Designing a minibinder for a DSBA-like thioredoxin domain

The target is a DSBA-like thioredoxin domain-containing protein from Actinomycetota.

Target sequence: MTENSESTMEPIDVAADHVRGPLTGHLIVEYGDYECPYSRQAYRAIQRVEDGLDPGVRFAFRHFPLTEIHPHALAAAAAAEAAALQGRFWDMHDLLFHRQKALENDDLQRYAAELGLDIAQFDSDRAGAVVLRRIRRDVESGIASGEVLGTPTLFIDGVVHRAGYDAETLMAALTG

Starting binder sequence: DEFDEDDPEVQAAEYEKVVAFLKRLYRRDGGTEGGRRAIRRAARARLKNMLHTEEEFEEFMAELEAQ

Predicted complex (target, then binder):
Amino acid sequence: MTENSESTMEPIDVAADHVRGPLTGHLIVEYGDYECPYSRQAYRAIQRVEDGLDPGVRFAFRHFPLTEIHPHALAAAAAAEAAALQGRFWDMHDLLFHRQKALENDDLQRYAAELGLDIAQFDSDRAGAVVLRRIRRDVESGIASGEVLGTPTLFIDGVVHRAGYDAETLMAALTG
Amino acid sequence: DEFDEDDPEVQAAEYEKVVAFLKRLYRRDGGTEGGRRAIRRAARARLKNMLHTEEEFEEFMAELEAQ
């Protein structure tokens, strides 16, 4: 019985969403929080899946900062989007999860410097309305799905994935 | 040499944050049937990595509702 298999995810918008991987194939969408340890578990598992599959998997990340419990999550999401405006979304995404205990303002500026970003532009953009609206778009899409109530929440091919998100379970879901 | 999200102390700290949030939410919204249903859905989603059996989940919900 698969009462939970109906899709309620807002579809990928190639002009707005951050997507990587092959142009076709299975799609994983993660709603995640850069301060959430379980979102970091999913990050590591998805990297293993991406490395372990041929021809690979399409992956999209959408922001869902749990601001009620994670004081740095929104600022980290804003840093990722500010980096996106300079073409470096995925590089900042990796730094934020890899260094999840270091998400204060000075840490975020250091990451932007490590990526060679224009720091004045980065600082201006991450405080600006464009970046905040972009994050709100993702949050609202998660709420609209009715399925994103915590992080991580994964969708595979538009259907919420309720099983475990360790690499072996994800690979089985993608190949079975 | 980096942060280890699998560390039991990291997971326990996250659990405490989630529990505190759910208690606040129950105080705010737990007085109506609709609010209790929404809280139950949120608790299931937020605690799925932390509570391992339906019995553990139902015990948590009973304690939350006894607040």

All structures and outcomes here are computed predictions, and none has been tested by experiment.

1. Is K23R an upgrade over the starting design? No, it is predicted to be a sideways move. Neither lysine nor arginine makes steady contact with the target from this spot in the binder's first helix, and both are positively charged. The starting sequence remains the working design.

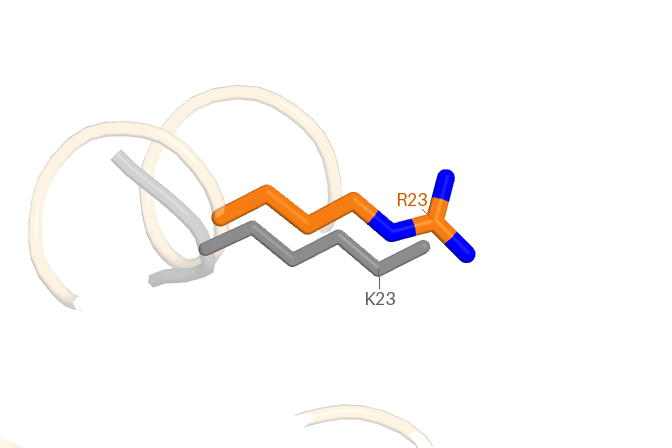
K23R has no target residue close enough to draw; close-ups show old side chains in gray, new ones in orange and target residues in blue. In every panel, a dashed line is a polar contact in that particular model; the description keeps to bonds found in a majority of the models.

2. Does E2Q+K17Y enhance affinity, reduce it or leave it alone? It is predicted to reduce it sharply. Glu2, in the binder's opening loop, only grazes target His98, while Lys17 in the first helix rests against target Ile69. The mutant cannot be placed on the target with confidence, so it is unclear whether the lost charges or the bulky ring are responsible.

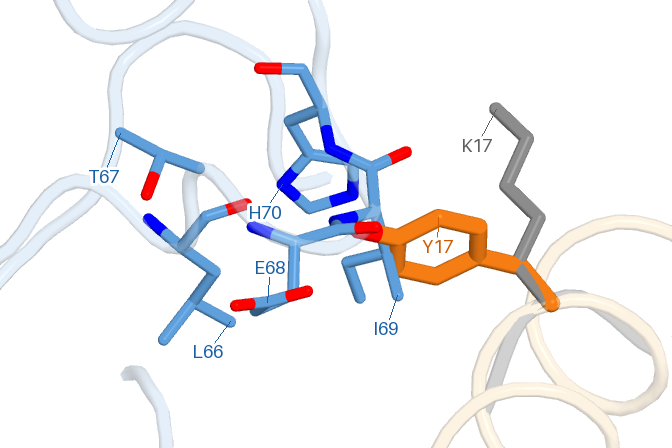
K17Y is overlaid on the earlier design's pose, near target Glu68, Ile69 and His70.

3. What happens to binding when the binder carries E14R? It is expected to deteriorate badly. From the first helix, Glu14 lies against target Pro37, Tyr38 and His70 and hydrogen-bonds to the histidine. Arginine gives no reliable pose, plausibly because a longer, positive side chain fits poorly where the carboxylate sat.

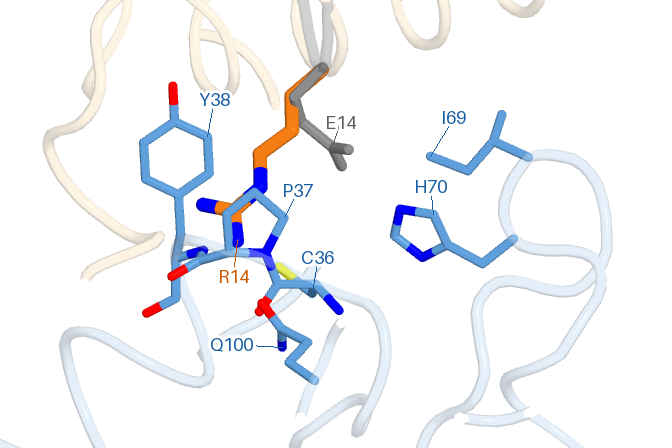
E14R is overlaid on the earlier design's pose, near target Pro37, Tyr38 and His70.

4. Is E5A+V10M an upgrade over the working design? Yes, it is a predicted upgrade. In the opening loop, Ala5 gives up the glutamate's salt bridges to target Arg40 and Arg44 but sits against Gln41 and Arg44. In the first helix, Val10 touches only target Pro37, whereas the longer Met10 also reaches Gln100 and Lys101. Binder Phe3 leaves those two residues for target Tyr43, Arg44 and His98. The new packing may outweigh the lost salt bridges, though neither edit can be credited alone. Both enter the working design.

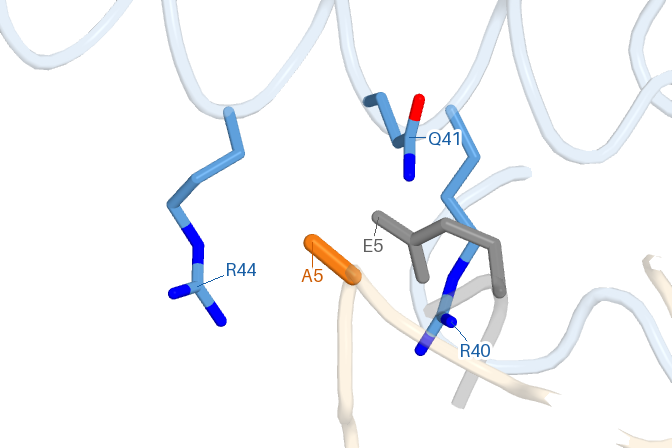
E5A is shown by target Arg40, Gln41 and Arg44, with the old binder overlaid on the new pose.

5. How does V18F+M50V affect affinity? The model strongly reduces it. Val18 in the first helix hardly meets target Ile69, while phenylalanine contacts both Ile69 and Leu66. However, binder Arg46 loses its own contact with Leu66, and shortening Met50, in the loop after the second helix, nearly removes its packing on target Tyr38. The ring may simply displace an existing contact while the valine leaves a gap.

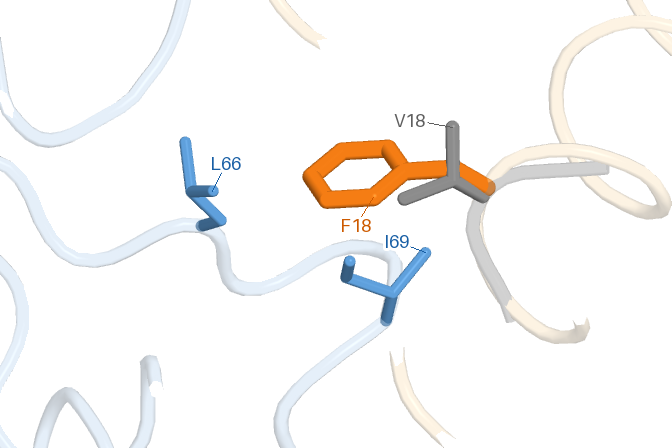
V18F is shown beside target Leu66 and Ile69.

6. What becomes of binding with E2Q+V18Y? It is predicted to fall steeply. Binder Glu2 has no steady partner in the working design, and Val18 only brushes target Ile69. The mutant has no dependable pose to inspect. Crowding by tyrosine is plausible, but E2Q could also contribute.

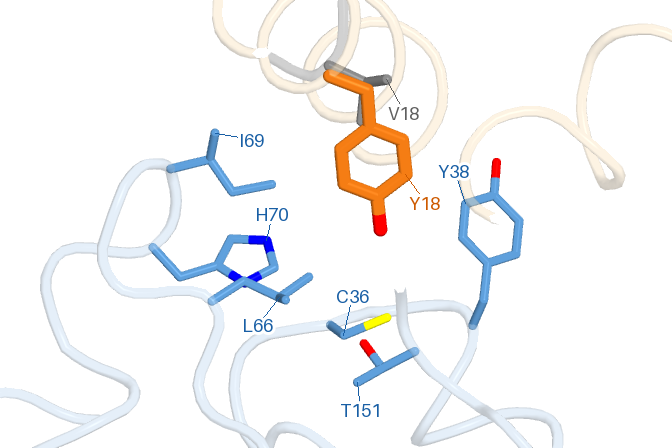
V18Y is shown with target Tyr38, Leu66, Ile69 and His70.

7. Does A5L+E14Y improve on the working design? No, it is a large predicted downgrade, and its placement is uncertain. Leucine adds bulk where Ala5 meets target Gln41 and Arg44, and tyrosine replaces the carboxylate bonded to target His70. The earlier E14R result makes position 14 the likelier cause, though the edits are not separated.

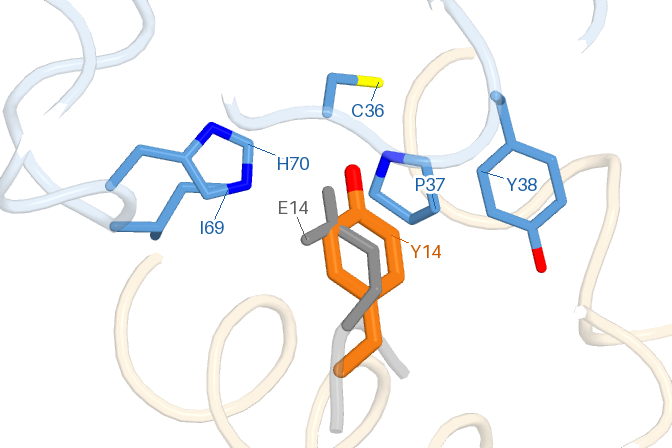
E14Y is shown with target Pro37, Tyr38 and His70.

8. Is D6S+V18W affinity-enhancing, affinity-reducing or neutral? It is strongly affinity-reducing in the prediction. Serine loses the hydrogen bond from Asp6, in the opening loop, to target Gln41. Trp18 reaches target Leu66 and Ile69, but in the second helix Arg46 lets go of Leu66, and Arg41 of target Gly146 and Leu149. A large ring at position 18 may push that helix out of place, although each aromatic mutant there carries another edit too.

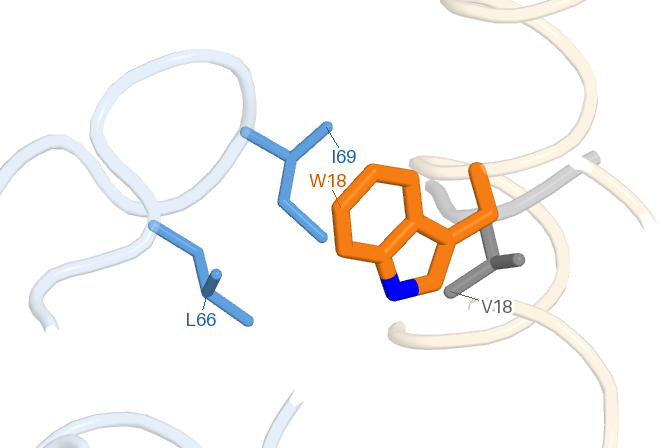
V18W is shown beside target Leu66 and Ile69.

9. What happens to binding with E14H? It is expected to deteriorate greatly. His14 still touches target Pro37 and Tyr38 and even hydrogen-bonds to His70, but no longer packs against it, and binder Arg46 loses target Leu66. These modest changes hardly explain so large a drop. The site may want glutamate's charge and shape as well as a hydrogen bond.

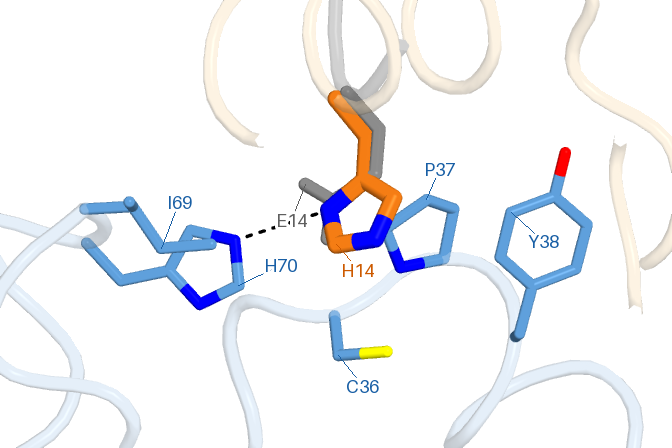
E14H is shown with target Pro37, Tyr38 and His70.

10. Is M10Q+F21K an upgrade? No, it is a major computed downgrade. Met10 covers target Pro37, Gln100 and Lys101, and Phe21, further along the first helix, lies on target Glu68 and Ile69. No credible pose emerges with both made polar. Losing hydrophobic packing may cost more than lysine could gain near Glu68.

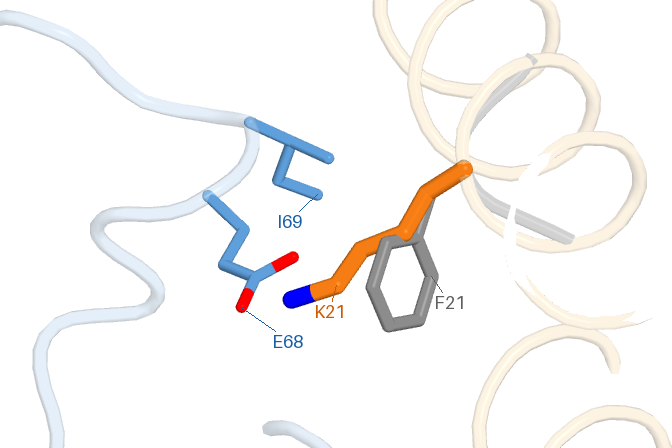
F21K is overlaid on the earlier design's pose, beside target Glu68 and Ile69.

11. Which way does Q11N+R46S move affinity? The prediction moves it far down. Gln11 in the first helix rests on target Pro37 and Tyr38; the shorter asparagine loses Pro37 but adds hydrogen bonds to Tyr38 and Gln41. Arg46 lies against target Leu66 and bonds to the backbone of Leu149, whereas serine only skims Leu149 and Gly150. The new bonds apparently cannot make up for the lost reach.

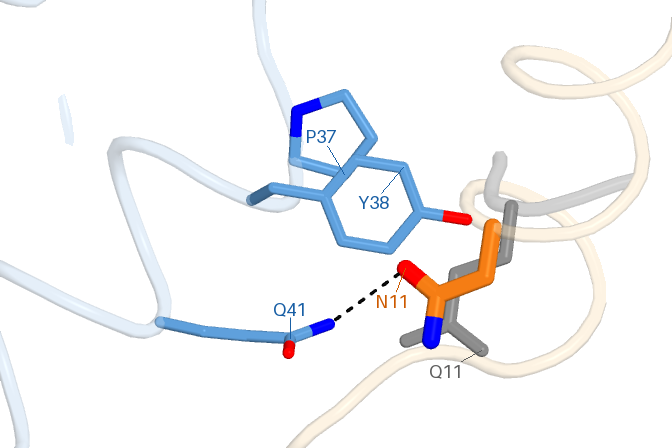
Q11N is shown with target Pro37, Tyr38 and Gln41.

12. How does binding fare with M10F+R41F? It is predicted to weaken greatly. Phe10 meets the same target residues as methionine, though binder Phe3 loses target Arg40 and Tyr43. Binder Arg41 hydrogen-bonds to the backbone of target Gly146 and lies on Leu149, while phenylalanine cannot make that bond and scarcely reaches the leucine. That loss is a likely cause, but Phe10 may share the blame.

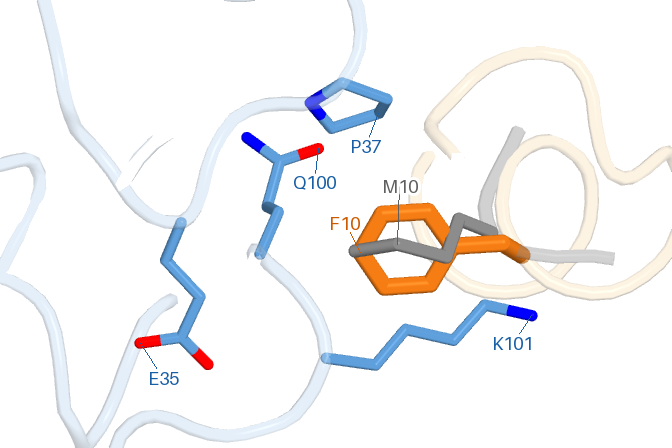
M10F is shown with target Pro37, Gln100 and Lys101.

13. Is N49F an upgrade over the working design? Yes, the model makes it an upgrade. Asn49, in the loop after the second helix, touches target Tyr38 and Tyr165 and hydrogen-bonds to the latter. Phenylalanine gives up that bond but keeps both contacts and adds Pro152, while binder Lys48 settles against Tyr165. A patch lined by two tyrosines and a proline probably suits an aromatic ring better than a small amide. N49F joins the working design.

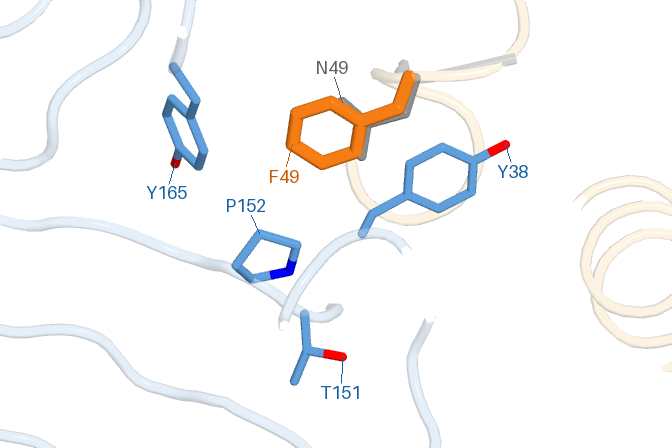
N49F is shown with target Tyr38, Pro152 and Tyr165.

14. Does E14L enhance affinity, reduce it or leave it level? It is predicted to reduce it severely, leaving no trustworthy pose. Leucine could in principle pack against target Pro37 and Tyr38, but it cannot hydrogen-bond to His70 as Glu14 does. Hydrophobic bulk alone seems insufficient here.

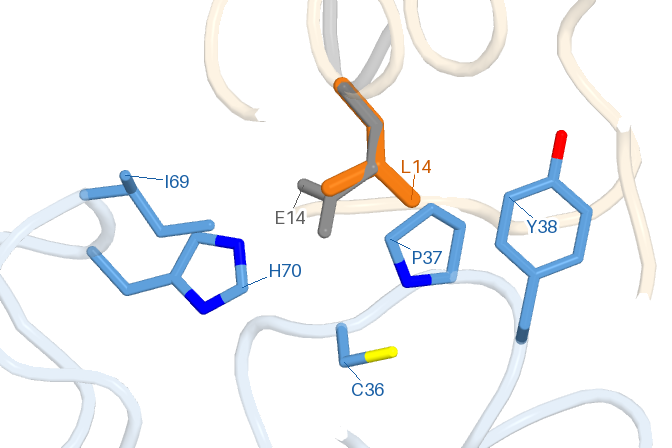
E14L is shown with target Pro37, Tyr38 and His70.

15. What happens to binding with E14D+F49L? It is expected to deteriorate sharply, and the binder's position is unresolved. Aspartate keeps the charge but may be too short to reach target His70, while leucine removes the ring lying against target Tyr38, Pro152 and Tyr165. Either edit could account for the drop.

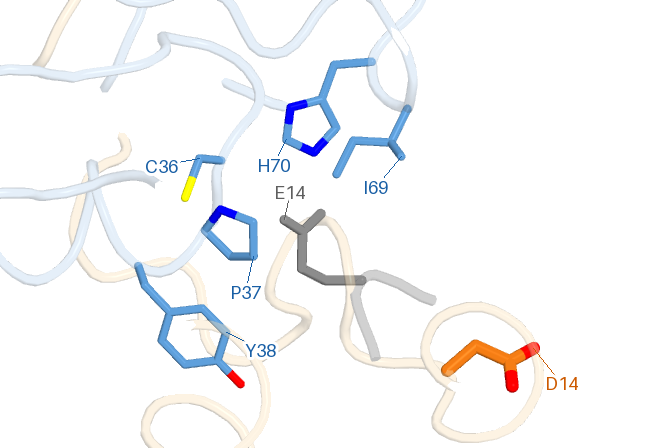
E14D is shown with target Pro37, Tyr38 and His70.

16. Is D6S+F21M an upgrade? No, it is a predicted downgrade. Asp6 now forms a salt bridge with target Arg44 as well as its hydrogen bond to Gln41, and serine loses both. Met21 keeps the contact with target Ile69 but drops Glu68, and binder Lys48 leaves target Tyr165. Both edits thin the interface, so both may contribute.

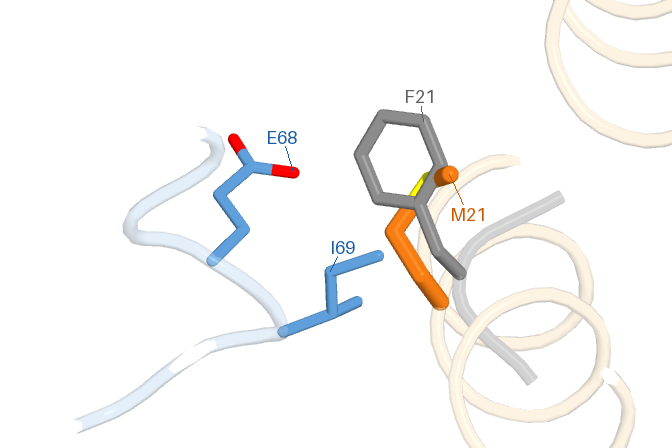
F21M is shown beside target Glu68 and Ile69.

17. Is A13E+A42V affinity-enhancing, affinity-reducing or neutral? It is predicted to be affinity-enhancing. Position 13 in the first helix makes no steady target contact as either alanine or glutamate. In the second helix, Val42 just brushes target Leu149, which alanine does not steadily reach. So small a contact does not clearly explain the gain, and neither edit is tried alone. Both are carried forward.

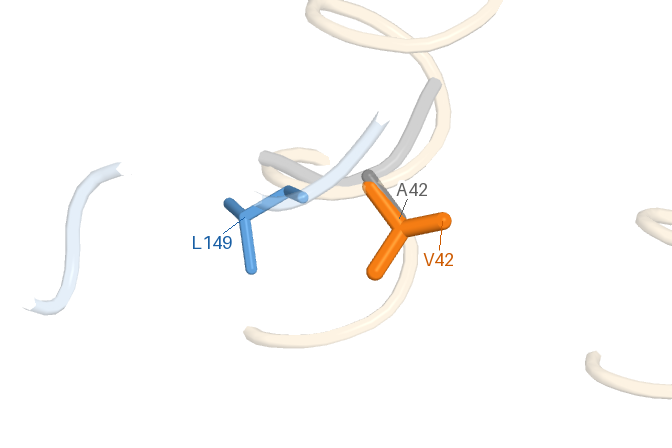
A42V is shown beside target Leu149.

The best design overall carries E5A+V10M+A13E+A42V+N49F. It is predicted to bind far better than the starting design, and its interface is modelled with confidence.

Final binder sequence: DEFDADDPEMQAEEYEKVVAFLKRLYRRDGGTEGGRRAIRRVARARLKFMLHTEEEFEEFMAELEAQ

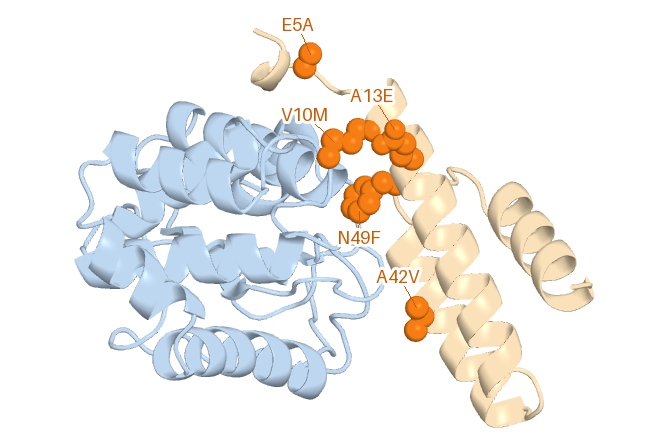
The final complex shows the target in pale blue and the binder in pale orange, with side chains that differ from the start as orange spheres.

What does this target want from a binder? Above all, the predictions favor glutamate at binder position 14, against target Pro37, Tyr38 and His70. Arginine, histidine and leucine each fare far worse on their own. The predictions also favor an aromatic ring at position 49, among target Tyr38, Pro152 and Tyr165.

Evidence from paired edits is less certain. It favors hydrophobic packing from Met10 on target Pro37, Phe21 on target Ile69 and Met50 on target Tyr38. It also supports a small residue at position 5, Asp6 facing target Gln41 and Arg44, and long arginines at binder positions 41 and 46 that bond to the backbone of target Gly146 and Leu149.

The predictions argue against replacing Glu14, putting large rings at position 18 or giving up those arginines. Extra contacts at one position seem to be worth little when they come at the expense of others.